The target is a bacterial TfoX/Sxy family protein, and the chemical problem is a mixed surface. Nonpolar side chains on its strands and loops lie among charged ones, so a binder has to bury the former without stranding the latter away from water. The structures and outcomes here come from a prediction model, and none has been measured in an assay.

Target sequence: MPYNEALAEKVRRALAGTEGLTEKKMFGGVAFLVDGAMCVGVDKDDLIVRCAKEETDALLAQEGVREFDLYGGRPMKGWLLLGPEATGTAAGFTAWIDFARGQALRPQKSAGRRPKTP

Starting nanobody: QVQLVESGGGLVQAGGSLRLSCAASESISNFYAMGWFRQAPGPEREFVATIYLSDGETYYRNSVKGRFTISRDNAKNTVYLQMNNMKPEDTAVYYCAALRLGSNGWGFFDEYWGQGTQVTVSS

Predicted complex (target, then binder):
Amino acid sequence: MPYNEALAEKVRRALAGTEGLTEKKMFGGVAFLVDGAMCVGVDKDDLIVRCAKEETDALLAQEGVREFDLYGGRPMKGWLLLGPEATGTAAGFTAWIDFARGQALRPQKSAGRRPKTP
Amino acid sequence: QVQLVESGGGLVQAGGSLRLSCAASESISNFYAMGWFRQAPGPEREFVATIYLSDGETYYRNSVKGRFTISRDNAKNTVYLQMNNMKPEDTAVYYCAALRLGSNGWGFFDEYWGQGTQVTVSS
Repeated sequence: MPYNEALAEKVRRALAGTEGLTEKKMFGGVAFLVDGAMCVGVDKDDLIVRCAKEETDALLAQEGVREFDLYGGRPMKGWLLLGPEATGTAAGFTAWIDFARGQALRPQKSAGRRPKTP
Repeated sequence: QVQLVESGGGLVQAGGSLRLSCAASESISNFYAMGWFRQAPGPEREFVATIYLSDGETYYRNSVKGRFTISRDNAKNTVYLQMNNMKPEDTAVYYCAALRLGSNGWGFFDEYWGQGTQVTVSS
């Protein structure tokens, strides 16, 4: 199974009504985007969220928060994997979804550009 | 539109070698990483090897370490997978993938995939 569909549906319901919400399937996962900006990804039983690069090490100290790597390679600063220990309670899940939404609403680094659709 | 074209697949006897090529329609220095995945019967593609294009660092699935080598030729916009000492369990469709990160980091990864090339290892 490339990703937990029940978890993806839970994220979809939690983000329902968010203006500019889109979904993008990717090999091995699904990503939820707000105005083209990464909000939450789902990979297997984990959530993928962004954070400020300088906050990465501090957030990794939280229970259930792990380094995100891509294609089995090097860890990426500014990205977090959230396992069931972080998201398995309603409070934890809601807090991380709120965190992720806040990250997606931060000002864009690249003025006036939007990701192109396939 | 980015295109990735695999070649070099085919039938090989156990213990033999094949080299796969993945030619990109643009400079591979434009990508963050390129890699190879494979799919045997079933829904999941599994990671095989990755190369990071800024510094050439490589990573491999444990079961292929020491047998497979990923490499690149920037002048030809091509990434290779040299597969040595092949085993029947290496039989799969092999896919080339490329990743581009957005310049501002706000888009998720732009993923590009080739069409796949069949590799069959006979006993």

Numbering runs sequentially along each chain, not by an antibody scheme. Every change is made in the nanobody, on the best design so far, called the template. The starting design has no reliable pose on the target.

## Tyr52→Leu

Tyr52 in CDR2 has no assignable partners as yet, and leucine replaces its phenol with an aliphatic branch. Computed binding goes down. The variant also lacks a dependable pose, so contacts cannot explain the loss.

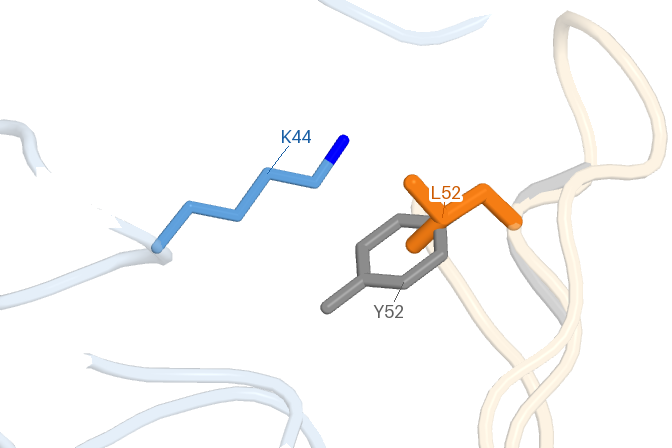
Tyr52→Leu near target Lys44, with the old binder laid onto the new pose, the old side chain gray, the new one orange and target residues blue. Throughout, dashed lines are the polar contacts of just the one model drawn; only those that persist from model to model count as bonds in the text.

## Tyr52→His and Glu111→Val

This variant puts a smaller, polar ring at 52 and removes the charge of Glu111 in CDR3, which likewise has no defined contacts. The calculation disfavors the pair. The placement remains uncertain, and neither change can be singled out.

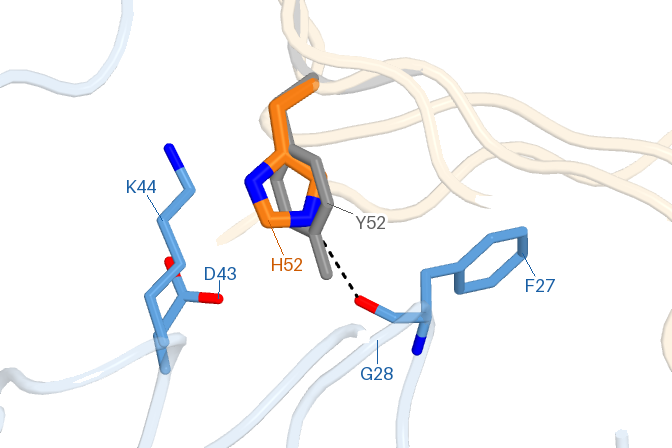
Tyr52→His, with the old binder superposed, near target Phe27, Gly28, Asp43 and Lys44.

## Trp106→Arg and Phe108→Trp

Two CDR3 aromatics without established partners change together, one becoming cationic and the other larger. The combination is predicted to be advantageous and becomes the template.

A credible pose now appears. Arg106 lies against target Ala37 and makes a backbone-to-backbone hydrogen bond with Met38, while Trp108 settles among target Met26, Met38, Phe68, Leu70 and Trp79. A broad indole plausibly suits that nonpolar cluster, but the gain belongs to the pair.

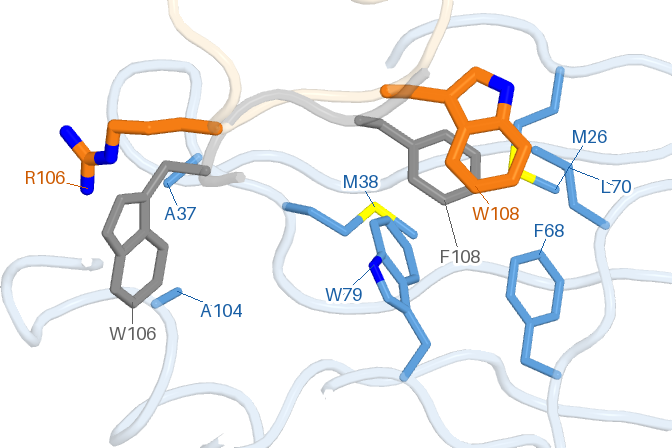
Trp106→Arg and Phe108→Trp with target Met26, Ala37, Met38, Phe68, Leu70 and Trp79.

## Arg106→Tyr and Gly107→Arg

In CDR3, Arg106 contacts target Ala37 and Met38, and Gly107 grazes target Leu33, Gly36, Met38 and Trp79. The changes move the positive charge along by one residue and add a ring. Predicted binding is weaker, and the pose becomes unreliable. Crowding at 107 could be responsible, as could the loss of Arg106.

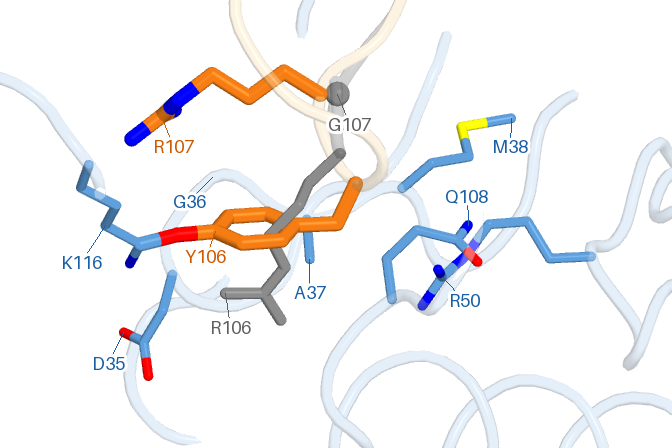
Arg106→Tyr and Gly107→Arg near target Gly36, Ala37, Met38 and Arg50.

## Tyr59→Gly

Tyr59 in CDR2 rests on target Gly73 and Arg74, and glycine removes its whole side chain. The variant is disfavored by the calculation and has no secure placement. The ring probably supplies useful packing against that loop, although glycine may also loosen the nanobody's own strand.

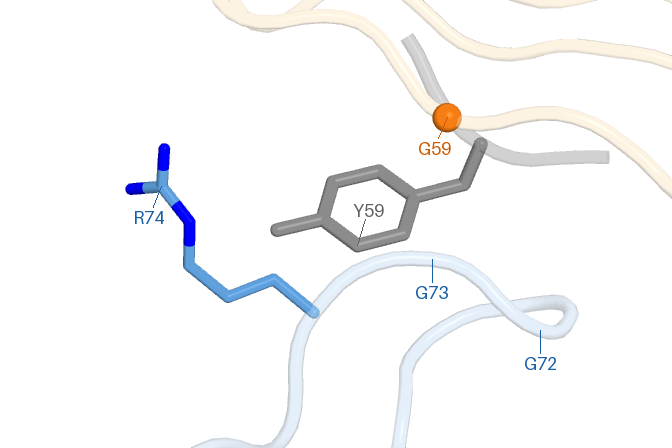
Tyr59→Gly beside target Gly72, Gly73 and Arg74.

## Tyr59→Phe

Here the same tyrosine, lying on target Gly73 and Arg74, loses only its hydroxyl. The change is predicted to be tolerated, with essentially no difference, and the template keeps tyrosine. Phenylalanine covers the same two residues, which suggests that the ring does the work.

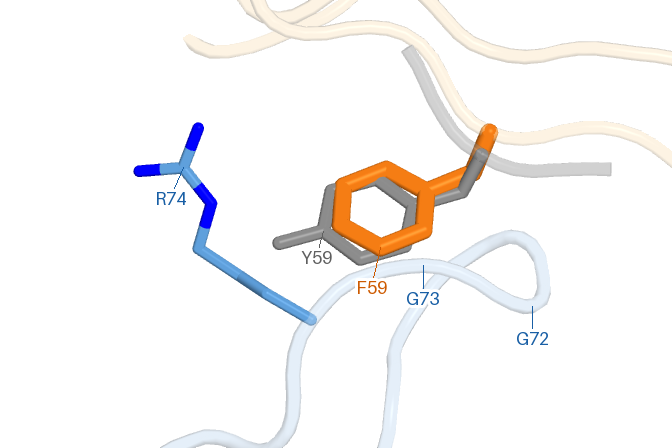
Tyr59→Phe beside target Gly72, Gly73 and Arg74.

## Tyr52→Arg

In the current template, Tyr52 lies against target Gly73 and Arg74 and hydrogen-bonds to the Arg74 backbone. With arginine in its place, computed binding drops steeply. No trustworthy pose remains. The likely costs are the lost ring and a positive charge brought next to the target's arginine.

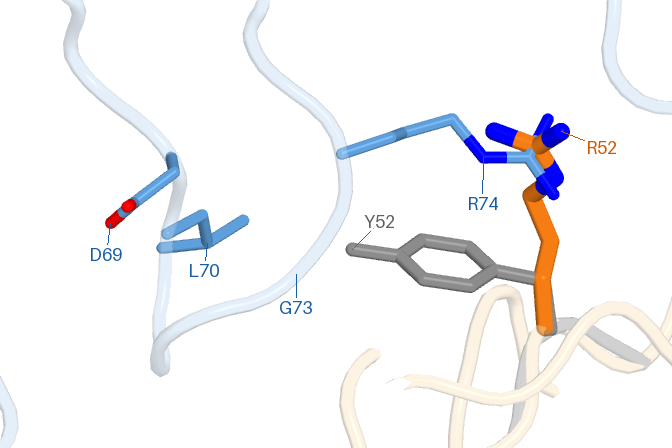
Tyr52→Arg, laid onto the template's pose, near target Leu70, Gly73 and Arg74.

## Gly107→Ser and Trp108→Phe

Gly107, which brushes target Leu33, Gly36, Met38 and Trp79, gains a small side chain, while Trp108, set in the nonpolar cluster, reverts to phenylalanine. The pair is predicted to be severely damaging, and the pose is lost. Serine may crowd a close approach or phenylalanine may underfill the cluster; this variant cannot separate the two.

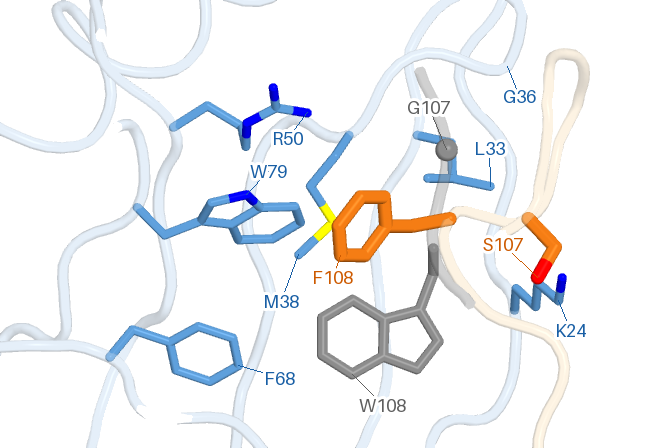
Gly107→Ser and Trp108→Phe, laid onto the template's pose, near target Leu33, Met38, Phe68 and Trp79.

## Thr50→Glu

Thr50 in CDR2 hydrogen-bonds to the backbone of target Tyr71, and glutamate offers a longer, charged replacement. Predicted binding is much weaker. The model no longer places the nanobody reliably, perhaps because a carboxylate is costly to bury and cannot donate a hydrogen bond as the short hydroxyl can.

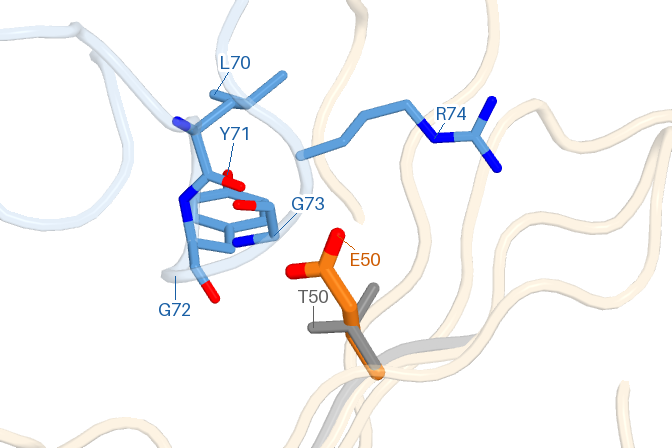
Thr50→Glu, laid onto the template's pose, against the target loop from Leu70 to Arg74.

## Gly107→Phe

Gly107 now changes alone, its light touch on target Leu33, Gly36, Met38 and Trp79 exchanged for a phenyl ring. Computed binding falls, and the pose is uncertain. Although the neighbors are nonpolar, there seems to be no room for a ring.

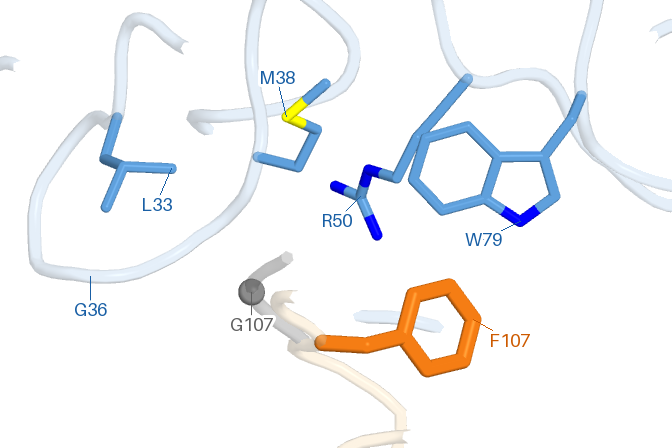
Gly107→Phe near target Leu33, Gly36, Met38 and Trp79.

## Leu99→Pro

Leu99 in CDR3 leans on target Leu70 and Tyr71. The calculation disfavors proline here, and no convincing pose is found. Proline removes a backbone NH and restricts the chain, which may distort the base of the loop.

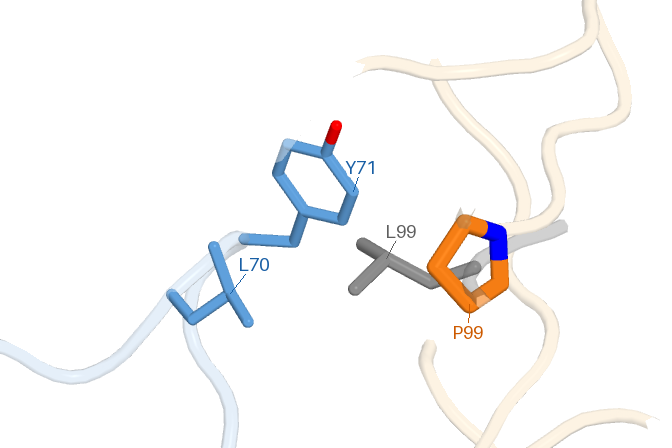
Leu99→Pro, laid onto the template's pose, beside target Leu70 and Tyr71.

## Gly107→Trp

The glycine that skims target Leu33, Gly36, Met38 and Trp79 takes the largest side chain. This is predicted to be damaging, again leaving the placement in doubt. Every substitution tried at 107, alone or paired, fits the idea that the loop needs glycine's small size or its backbone freedom.

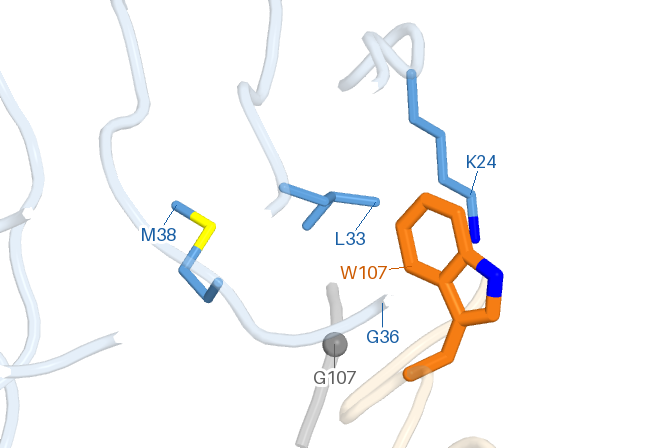
Gly107→Trp, laid onto the template's pose, near target Leu33, Gly36 and Met38.

## Trp108→Ile

Trp108 spans target Met26, Met38, Phe68, Leu70 and Trp79; isoleucine is also hydrophobic, but smaller and branched. Computed binding goes down sharply, and the pose goes with it. This single change shows that the prediction depends on Trp108, probably because its wide, flat ring reaches across the whole cluster.

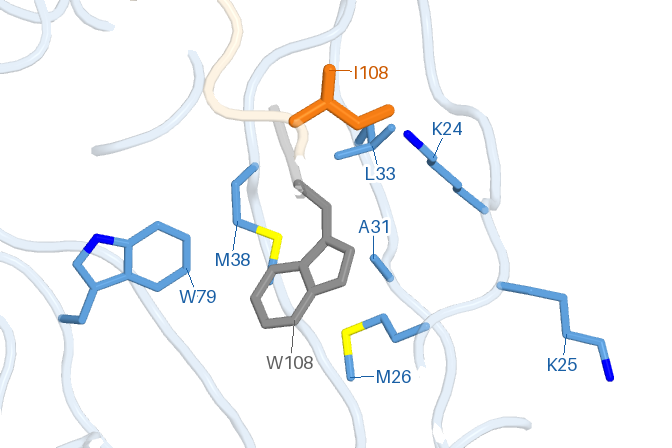
Trp108→Ile, laid onto the template's pose, near target Met26, Ala31, Met38 and Trp79.

## Ala33→Val

Ala33 in CDR1 makes no consistent contact with the target, and valine adds two methyl groups. The variant is favored by the calculation and becomes the template. Val33 only just reaches target Leu70, but the nanobody's Tyr32 now packs on that leucine too. The benefit may come from CDR1 seating more closely as a whole.

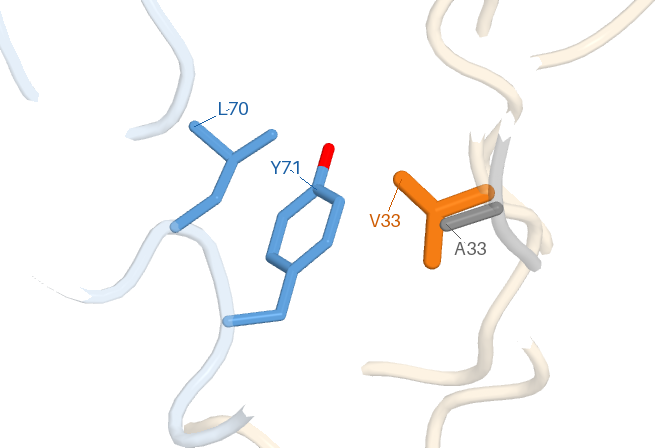
Ala33→Val beside target Leu70 and Tyr71.

## Leu101→Val

Leu101 in CDR3 has no persistent partner on the target, and valine shortens it by one carbon. Predicted binding is stronger, so the change is carried forward. Val101 meets Lys116 and Pro118 in the target's C-terminal tail, while Trp108 loses a contact with target Ala31. That tail may be mobile, so these contacts are only a tentative explanation.

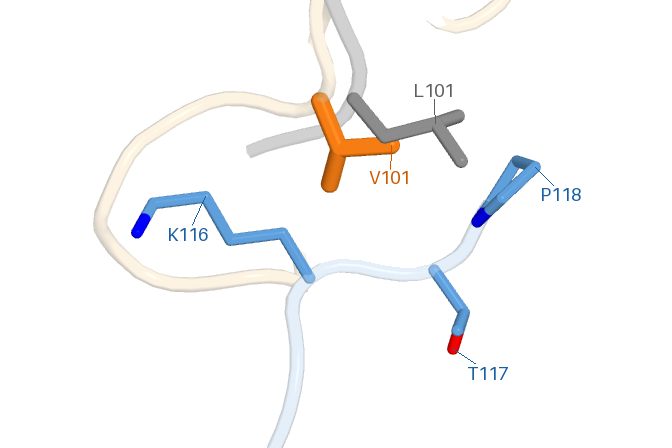
Leu101→Val near target Lys116, Thr117 and Pro118.

## Leu99→Ala

In this template, CDR3's Leu99 packs on target Leu70, and alanine trims it to a methyl. Computed binding goes up, and Ala99 joins the template.

The alanine touches target Tyr71. Val33 now packs on both target Leu70 and Tyr71, and Thr50 regains its hydrogen bond to the Tyr71 backbone. Removing bulk seems to let the target loop nestle closer, without the backbone constraint that proline imposes.

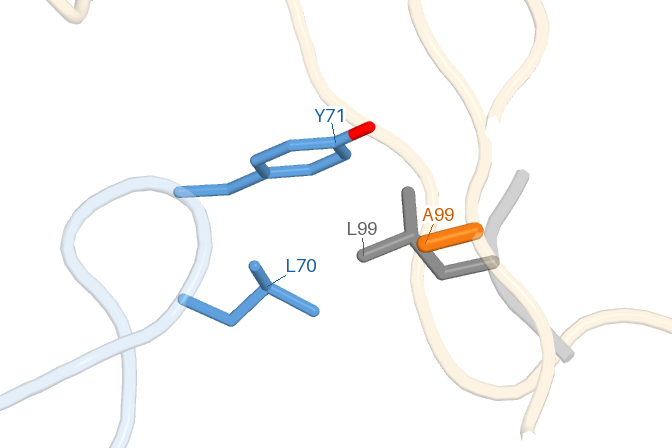
Leu99→Ala beside target Leu70 and Tyr71.

## Tyr52→Arg with Val33, Ala99 and Val101

Arginine is tried at 52 in the updated template, where the tyrosine still covers target Gly73 and Arg74 and bonds to the Arg74 backbone. Predicted binding is far weaker, with no dependable pose. The intervening gains evidently do not offset the lost ring and the likely charge repulsion.

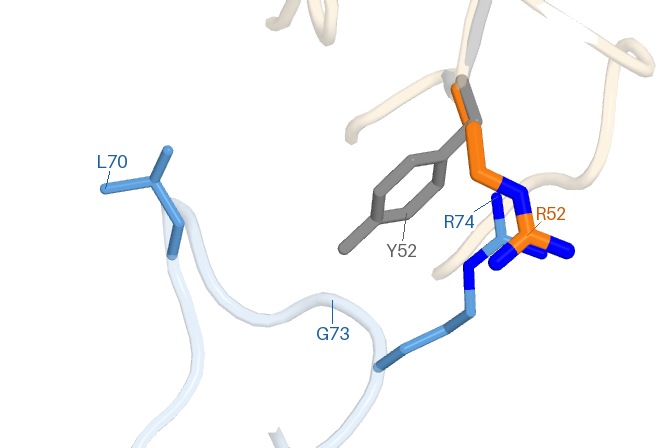
Tyr52→Arg, laid onto the updated template's pose, near target Leu70, Gly73 and Arg74.

## Glu111→Trp

Glu111 in CDR3 packs against target Phe27 and Tyr71, hydrogen-bonding to the backbone of the first and also to the second. Tryptophan is strongly disfavored by the calculation.

The indole does pack on target Phe27, Leu70 and Tyr71, and Trp108 gains a contact with Tyr71. But both glutamate hydrogen bonds disappear, along with Val33's packing and Thr50's hydrogen bond. The added bulk probably displaces the target loop, and new nonpolar contact does not repay that cost.

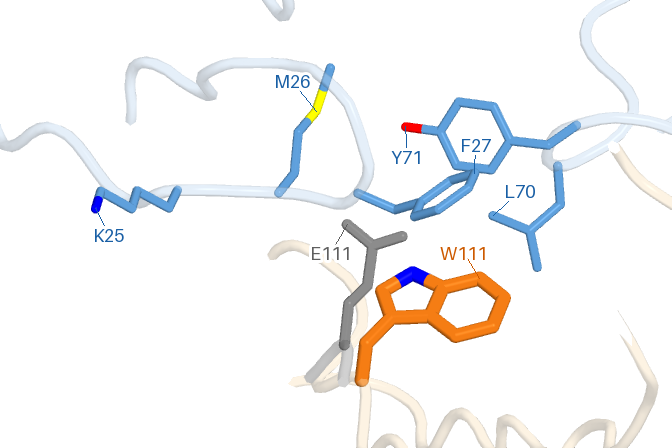
Glu111→Trp near target Met26, Phe27, Leu70 and Tyr71.

## What the target wants

The best design carries Ala33→Val, Leu99→Ala, Leu101→Val, Trp106→Arg and Phe108→Trp. Its predicted binding is far stronger than that of the start, and its interface is modelled with confidence.

Final sequence: QVQLVESGGGLVQAGGSLRLSCAASESISNFYVMGWFRQAPGPEREFVATIYLSDGETYYRNSVKGRFTISRDNAKNTVYLQMNNMKPEDTAVYYCAAARVGSNGRGWFDEYWGQGTQVTVSS

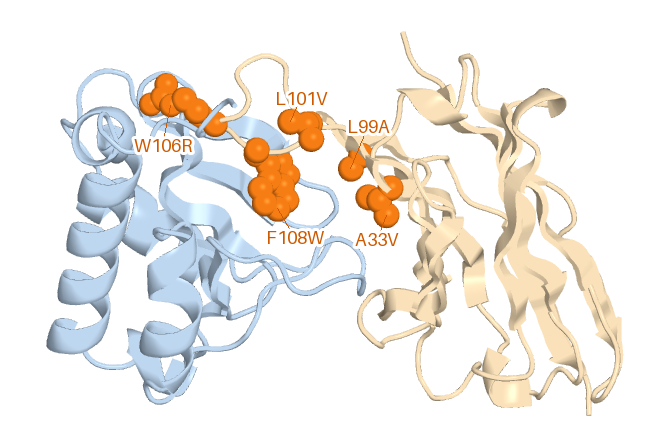
The final complex, with the target pale blue, the nanobody pale orange and the side chains that differ from the start as orange spheres.

The predictions favor a large aromatic, tryptophan, at 108 to cover the target's nonpolar cluster, with glycine before it. Arg106 pairs its backbone with target Met38, though its side chain is never tested alone. Around target Leu70 and Tyr71, close fit seems to count for more than bulk: valine at 33, alanine at 99, a short hydroxyl at 50 and the hydrogen-bonding Glu111. Valine is also preferred at 101, though its tail contacts do not persist in the final model.

Target Gly73 and Arg74 call for rings, tyrosine at 52 and tyrosine or phenylalanine at 59. Other modelled contacts are untested by substitution: the nanobody's Asp55 and Glu57 form salt bridges with target Arg74, and its framework Phe37, Phe47 and Trp113 together cover target Phe27 and Tyr71.

The predictions argue against arginine at 52, glutamate at 50, proline at 99, added bulk at 107 or 111, and smaller side chains at 108 or glycine at 59.